The target is the transcriptional regulator WhiB from Streptomyces, possibly a single domain of it.

Target sequence: MENWRMHAACREEDPDLFFPIGSTGPALVQTEEAKAVCRTCPVQAACLEWALENGQDSGVWGGLSENERRALKRRNRRRAEARGGGAA

Starting nanobody, numbered sequentially along the chain: QVQLVESGGGLVQAGGTLKLSCAASGSTSSIFRMAWYRQAPGKQRELVASIRYDGRTYYADSVKGRFTISKDNAENTLYLRMNSLKPEDTAVYYCKASVYTTGRVYFYWGQGTQVTVSS

Co-folded model of the target and the binder:
Amino acid sequence: MENWRMHAACREEDPDLFFPIGSTGPALVQTEEAKAVCRTCPVQAACLEWALENGQDSGVWGGLSENERRALKRRNRRRAEARGGGAA
Amino acid sequence: QVQLVESGGGLVQAGGTLKLSCAASGSTSSIFRMAWYRQAPGKQRELVASIRYDGRTYYADSVKGRFTISKDNAENTLYLRMNSLKPEDTAVYYCKASVYTTGRVYFYWGQGTQVTVSS
């Protein structure tokens, strides 16, 4: 049961808002609009965690774009690989 | 920085028609989307319809074919024409503007206008 989804701000929005297409100026603005909705969401952190754990590669989830989530996954992997070396 | 004022709400019998208006003032040139939301007592606020600066529209399934969103760019006024009204359309209707500036989106909201549809 995904109780956090019942409280998500995006449930009552245009579903296409969170899946911008392309890298043009309008798509960048749409991405920022989706992020702005996510910043009002009481379950933003749970949404992001779910997306990272379940491999959601496209769209805005938990306030991050697909590129931002990809970068976060790479950073987390590097931290895990460096754990024996004394990460700060 | 953007001010929104709704008008046109009221009491109407089922099957009736209303036209809501939302006048925008202030820094309106940065508005790239305007929308109508509604909130019935005890329910979460929901999107009804939206219109982008390029004229593309979206409608919630519950209102498709009955409601029409439009914008008069010269007057900076957003409209919602509501036909075939049903008691379930009873709600406070809010106007929202999405503004893009300095790489970030900001939302501005009106104070709302009450629509009551009696059976």

Every structure here is a prediction, and every effect on binding is computed from those models rather than measured.

What happens on mutating the binder's tyrosine 58 to methionine, tyrosine 100 to arginine and glycine 103 to arginine? Tyr58, in CDR2, rests on the target's Asp14 and Pro15; in CDR3, Tyr100 meets its Val29 and Gly103 grazes its Glu32. The design ranks far lower than its parent, the starting nanobody. No reliable binding pose emerges, so contacts cannot explain the loss.

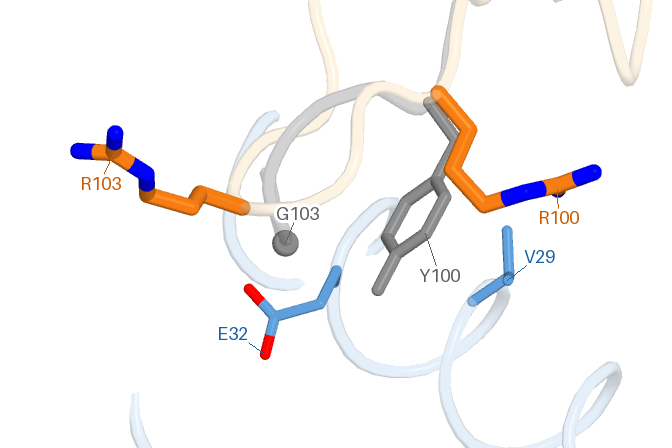
Tyrosine 100 and glycine 103 to arginine, overlaid on the parent's pose near Val29 and Glu32, with old side chains gray, new ones orange and target residues blue. In every panel, a dashed line is a polar contact in that particular model; some don't hold up in repeat predictions, and the text doesn't count them.

How about tyrosine 58 to tryptophan, serine 98 to phenylalanine and glycine 103 to glutamine? Besides the contacts just described, the parent hydrogen-bonds to the target's Glu33 through Ser98 in CDR3. The calculation strongly disfavors this design, leaving its pose uncertain and the cause unresolved.

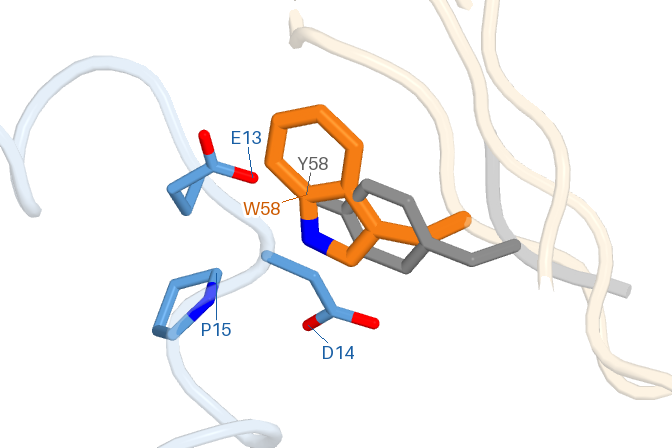
Tyrosine 58 to tryptophan, beside the target's Glu13, Asp14 and Pro15.

What if phenylalanine 32 goes to serine and serine 98 to phenylalanine? Phe32, in CDR1, lies against the target's Val29 and Glu33, and Ser98 bonds to that glutamate. The modelled interaction gets stronger, and this design becomes the parent. The positions trade roles: Ser32 supplies the hydrogen bond while Phe98 leans on Glu33. The binder's Lys96 also gains a salt bridge to the target's Glu13, and its Arg52 a hydrogen bond to Gln30. The ring may simply fit better at 98.

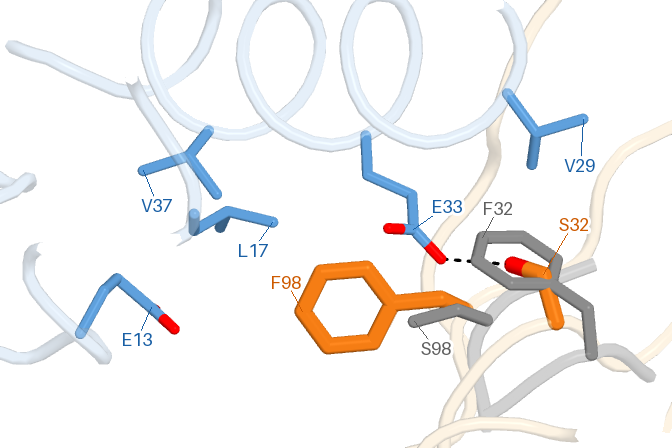
Phenylalanine 32 to serine and serine 98 to phenylalanine, around the target's Val29, Glu33 and Val37.

Does it matter if serine 32 goes to tyrosine and phenylalanine 98 to serine? Both contact the target's Glu33. This design ranks lower. Tyr32 covers Val29 and Glu33 and Ser98 regains its hydrogen bond, but the new Lys96 and Arg52 links vanish, supporting serine at 32 with the ring at 98.

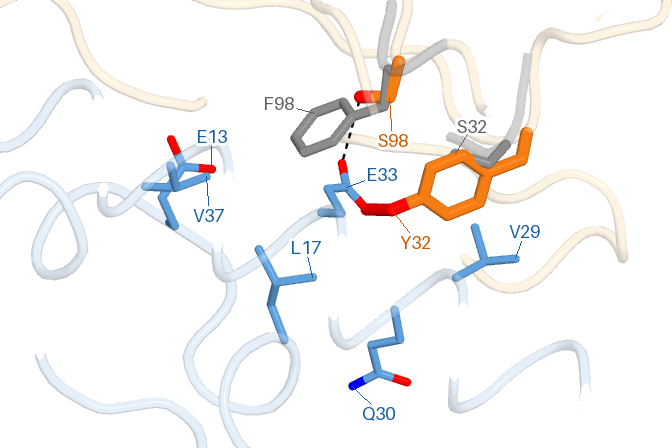
Serine 32 to tyrosine and phenylalanine 98 to serine, near the target's Val29 and Glu33.

What follows from arginine 33 to tryptophan, arginine 52 to tyrosine and phenylalanine 98 to glutamine? Arg33, in CDR1, forms a salt bridge with the target's Glu33, which Phe98 also touches; Arg52, in CDR2, bonds to its Gln30. The modelled interaction gets much weaker, with no dependable pose. Removing two positive charges from an acidic site may contribute.

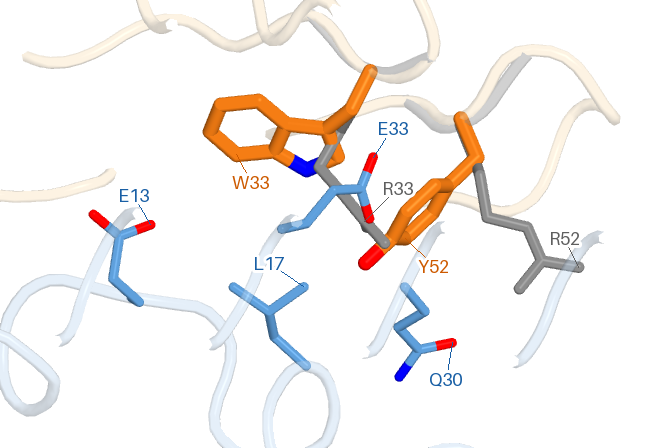
Arginine 52 to tyrosine and arginine 33 to tryptophan, overlaid on the parent's pose near the target's Gln30 and Glu33.

How do tyrosine 100 to leucine and phenylalanine 107 to valine fare? Tyr100 lies on the target's Val29 and Glu32, and Phe107, in CDR3, on its Ala36 and Val37. The ranking is essentially unchanged, and the parent stays. Leu100 only brushes Val29 and Val107 only brushes Ala36, while Phe98 now reaches Val37. Neither replaced ring appears essential.

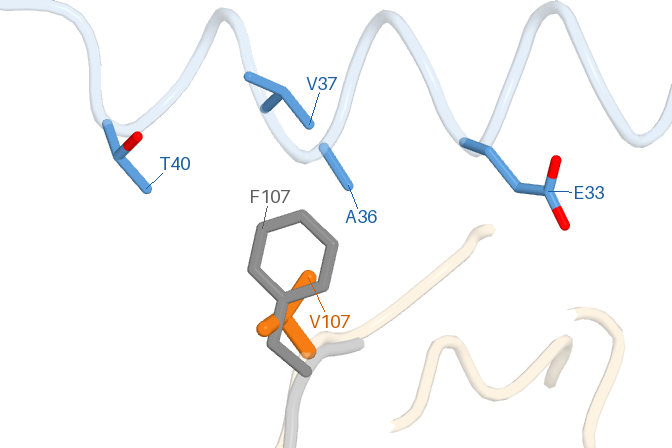
Phenylalanine 107 to valine, facing the target's Ala36, Val37 and Thr40.

What about serine 50 to glutamate and arginine 52 to leucine, both in CDR2? Ser50 skims the target's Asp14, and Arg52 bonds to its Gln30. The design ranks far lower and has no trustworthy pose. A carboxylate beside Asp14 would plausibly be repelled, though neither mutation is tested alone.

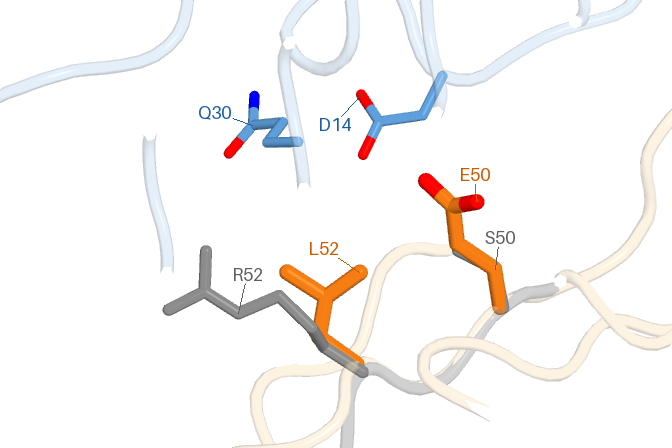
Serine 50 to glutamate and arginine 52 to leucine, overlaid on the parent's pose near the target's Asp14 and Gln30.

What comes of tyrosine 58 to valine and arginine 104 to glycine? Tyr58 covers the target's Asp14 and Pro15, while Arg104, in CDR3, sits against its like-charged Arg39. The calculation has no real preference, so the parent is kept. Val58 still touches Asp14, and Gly104 makes no lasting contact. Lost packing and relieved repulsion may cancel.

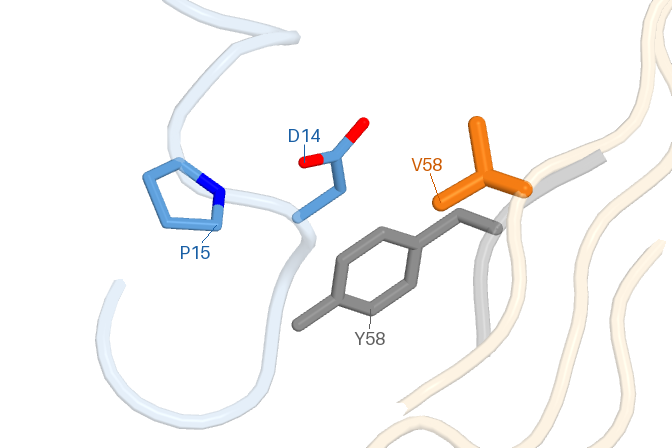
Tyrosine 58 to valine, beside the target's Asp14 and Pro15.

How does the binder respond to arginine 33 to asparagine and tyrosine 58 to glutamine? Arg33 pairs with the target's Glu33, and Tyr58 lies on its Asp14 and Pro15. The design is heavily disfavored by the calculation, and its placement is uncertain. Since valine is tolerated at 58, the missing salt bridge is the likelier cause.

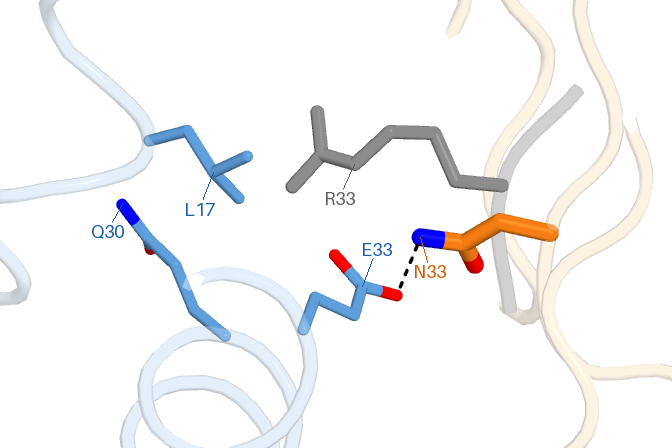
Arginine 33 to asparagine, near the target's Leu17, Gln30 and Glu33.

What if CDR3 takes phenylalanine 98 to asparagine, valine 105 to alanine and phenylalanine 107 to glutamate? Together these residues cover the target's helix at Glu32, Glu33, Ala36 and Val37. The modelled interaction weakens sharply, without a credible pose. Stripping nonpolar surface and adding an acid probably both suit this helix poorly.

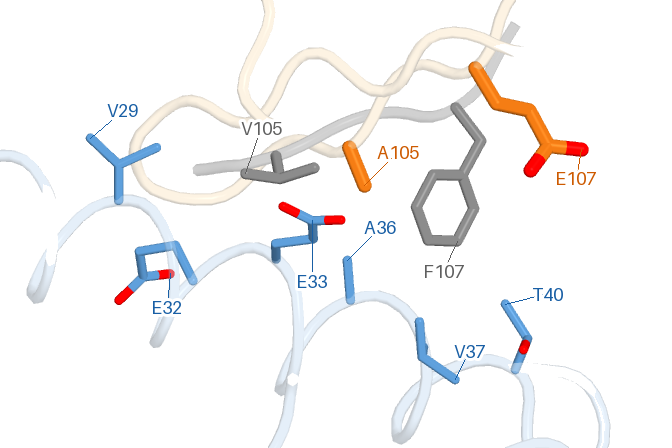
Valine 105 to alanine and phenylalanine 107 to glutamate, along the target's Glu33, Ala36 and Val37.

Do tyrosine 58 to tryptophan and glycine 103 to alanine make a difference? Tyr58 meets the target's Asp14 and Pro15, and Gly103 grazes its Glu32. The design ranks far lower, with no settled pose. As in the earlier tryptophan design, either bulk at 58 or the loss of a flexible glycine could be responsible.

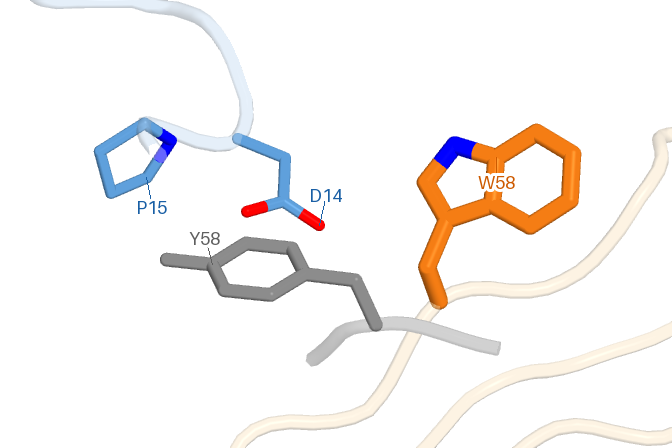
Tyrosine 58 to tryptophan, beside the target's Asp14 and Pro15.

What results from tyrosine 58 to arginine and tyrosine 100 to asparagine? The first ring rests on the target's Asp14 and Pro15, the second on its Val29 and Glu32. The calculation favors this design, which becomes the parent. Arg58 forms salt bridges with Asp14 and Asp16, whereas Asn100 hardly reaches Val29. Matching the acidic loop's charge probably drives the gain, although the mutations come together.

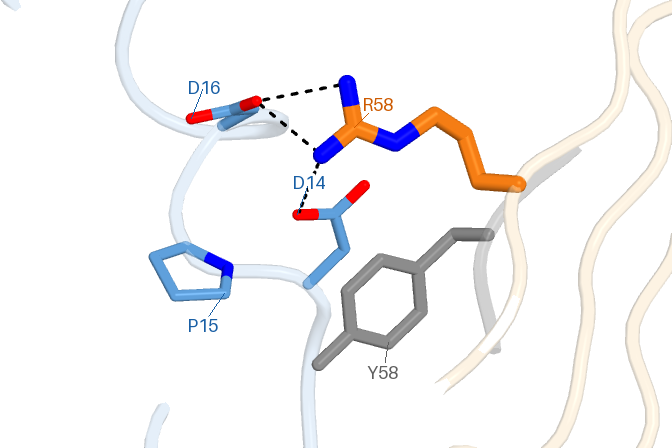
Tyrosine 58 to arginine, beside the target's Asp14, Pro15 and Asp16.

How about arginine 52 to isoleucine and phenylalanine 107 to arginine? Arg52 now only skims the target's Pro26 and Gln30, and Phe107 covers its Ala36, Val37 and Thr40. The design ranks far lower and cannot be placed reliably. A charge may sit badly on that largely nonpolar patch, and losing Arg52 may also count.

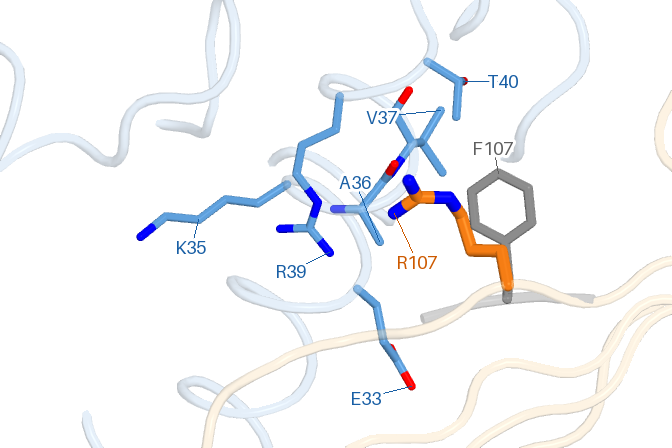
Phenylalanine 107 to arginine, overlaid on the parent's pose near the target's Ala36, Val37 and Thr40.

What do arginine 58 to tyrosine and phenylalanine 98 to serine do? Arg58 pairs with the target's Asp14 and Asp16, and Phe98 lies on its Glu33 and Val37. The modelled interaction gets much weaker. Tyr58 returns to Asp14 and Pro15, and Ser98 bonds to Glu33 while Ser32 stops doing so. New salt bridges from the binder's Arg33 and Arg52 apparently cannot replace what is lost.

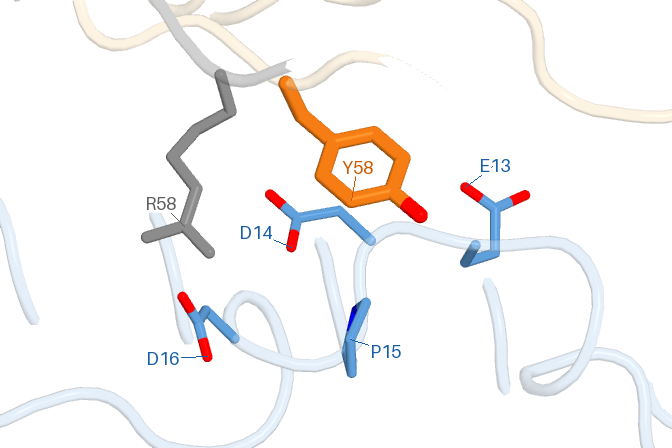
Arginine 58 to tyrosine, beside the target's Asp14, Pro15 and Asp16.

What happens with serine 32 to tyrosine, phenylalanine 98 to serine and valine 99 to leucine? Ser32 bonds to the target's Glu33, Phe98 covers its Glu33 and Val37, and Val99 has no consistent contact. The calculation strongly disfavors the design and finds no convincing pose. This fits the earlier setback with Tyr32 and Ser98, though Leu99 may add to it.

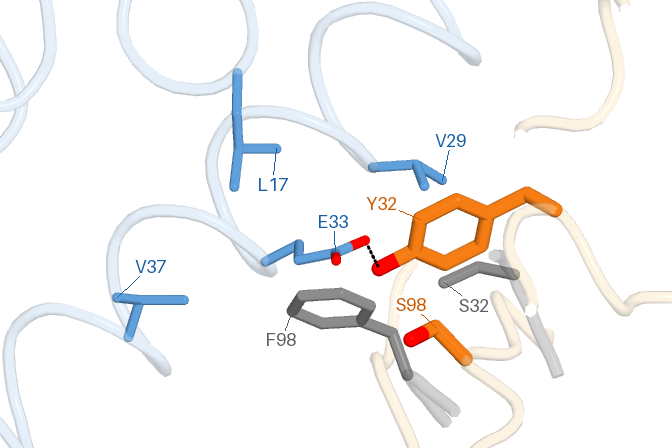
Serine 32 to tyrosine and phenylalanine 98 to serine, around the target's Val29, Glu33 and Val37.

How do arginine 52 to tryptophan and asparagine 100 to methionine compare? Arg52 lightly touches the target's Pro26 and Gln30, and Asn100 its Val29. The design ranks far lower. Trp52 grazes the target's Glu33 and Met100 settles on Glu32, while the binder's Arg33 and Arg58 lose some packing. These modest shifts hardly explain the drop; Arg52's charge may matter more than its contacts suggest.

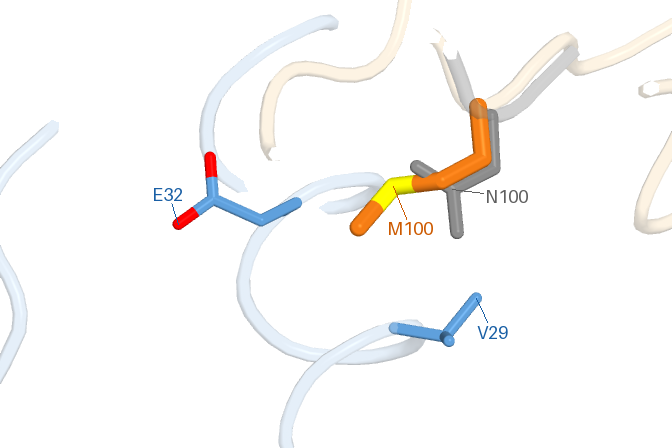
Asparagine 100 to methionine, near the target's Val29 and Glu32.

What about arginine 33 to asparagine, arginine 58 to phenylalanine and phenylalanine 107 to proline? The arginines pair with the target's Glu33, Asp14 and Asp16, and Phe107 covers its Ala36, Val37 and Thr40. The modelled interaction is far weaker, and the pose doubtful. Lost salt bridges are a likely reason, and proline may distort CDR3.

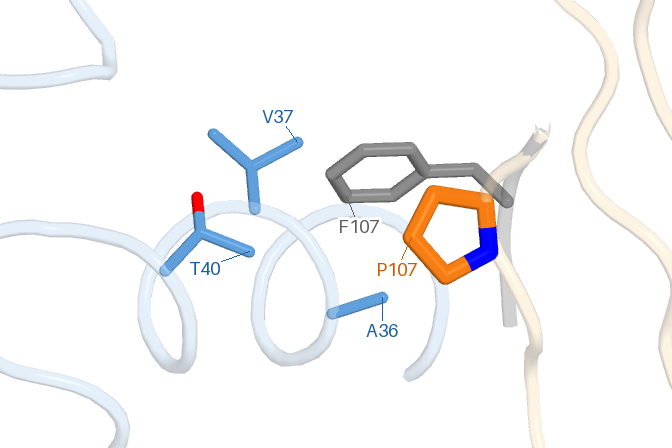
Phenylalanine 107 to proline, overlaid on the parent's pose near the target's Ala36, Val37 and Thr40.

What follows from tyrosine 53 to isoleucine, arginine 58 to lysine and phenylalanine 107 to leucine? Tyr53, in CDR2, brushes the target's Pro26, Arg58 pairs with its Asp14 and Asp16, and Phe107 covers its Ala36, Val37 and Thr40. The design ranks higher and becomes the parent. Ile53 makes no stable contact, Lys58 keeps the salt bridges, and Leu107 retains Ala36 and Val37. Phe98 now also reaches the target's Leu17, perhaps reflecting a snugger fit, but no single mutation can be credited.

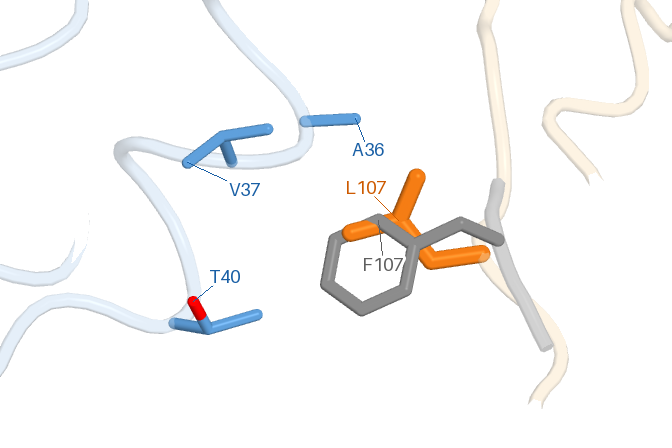
Phenylalanine 107 to leucine, facing the target's Ala36, Val37 and Thr40.

What if phenylalanine 98 goes to asparagine and glycine 103 to tyrosine? Phe98 nestles against the target's Leu17, Glu33 and Val37, and Gly103 skims its Glu32. The calculation disfavors this design by a wide margin and yields no firm pose. Asparagine probably cannot replace the ring's packing, and tyrosine may constrain the loop.

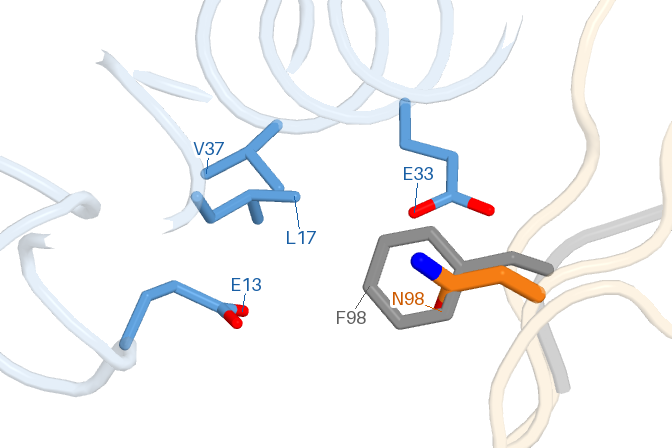
Phenylalanine 98 to asparagine, among the target's Leu17, Glu33 and Val37.

The best design is therefore the one carrying Ser32, Ile53, Lys58, Phe98, Asn100 and Leu107. It ranks far higher than the starting nanobody, with a confidently predicted interface.

Final sequence: QVQLVESGGGLVQAGGTLKLSCAASGSTSSISRMAWYRQAPGKQRELVASIRIDGRTKYADSVKGRFTISKDNAENTLYLRMNSLKPEDTAVYYCKAFVNTTGRVYLYWGQGTQVTVSS

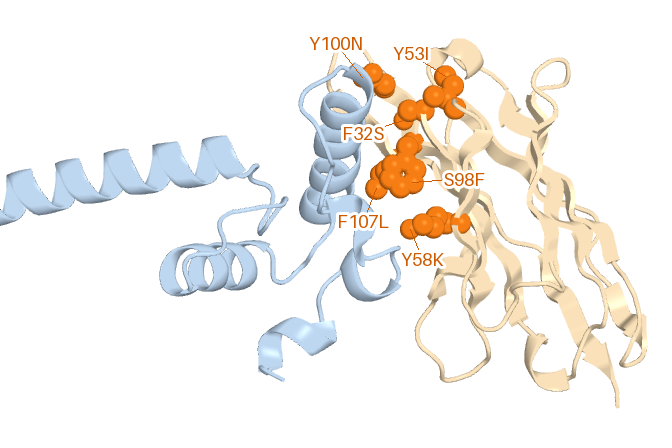
The final complex, with the target pale blue, the binder pale orange and side chains that differ from the start as orange spheres.

Against this target, the predictions favor positive charges facing its acids: lysine or arginine at binder position 58 for Asp14 and Asp16, and Arg33 for Glu33. The binder's Lys96 and Tyr37 engage the target's Glu13, and its framework residues Arg45 and Leu47 engage Glu12, though these positions are never varied. Serine at 32 works with phenylalanine at 98, whose ring covers the target's Leu17, Glu33 and Val37. Nonpolar side chains at 105 and 107 suit the helix around Ala36 and Val37, while position 100 accepts several side chains.

The predictions disfavor designs that put an acid near Asp14, a charge or proline at 107, or a polar residue in place of Phe98. Every design replacing the binder's Arg33, Arg52 or Gly103 also ranks far lower, so these are best kept, although each is only ever changed alongside other mutations.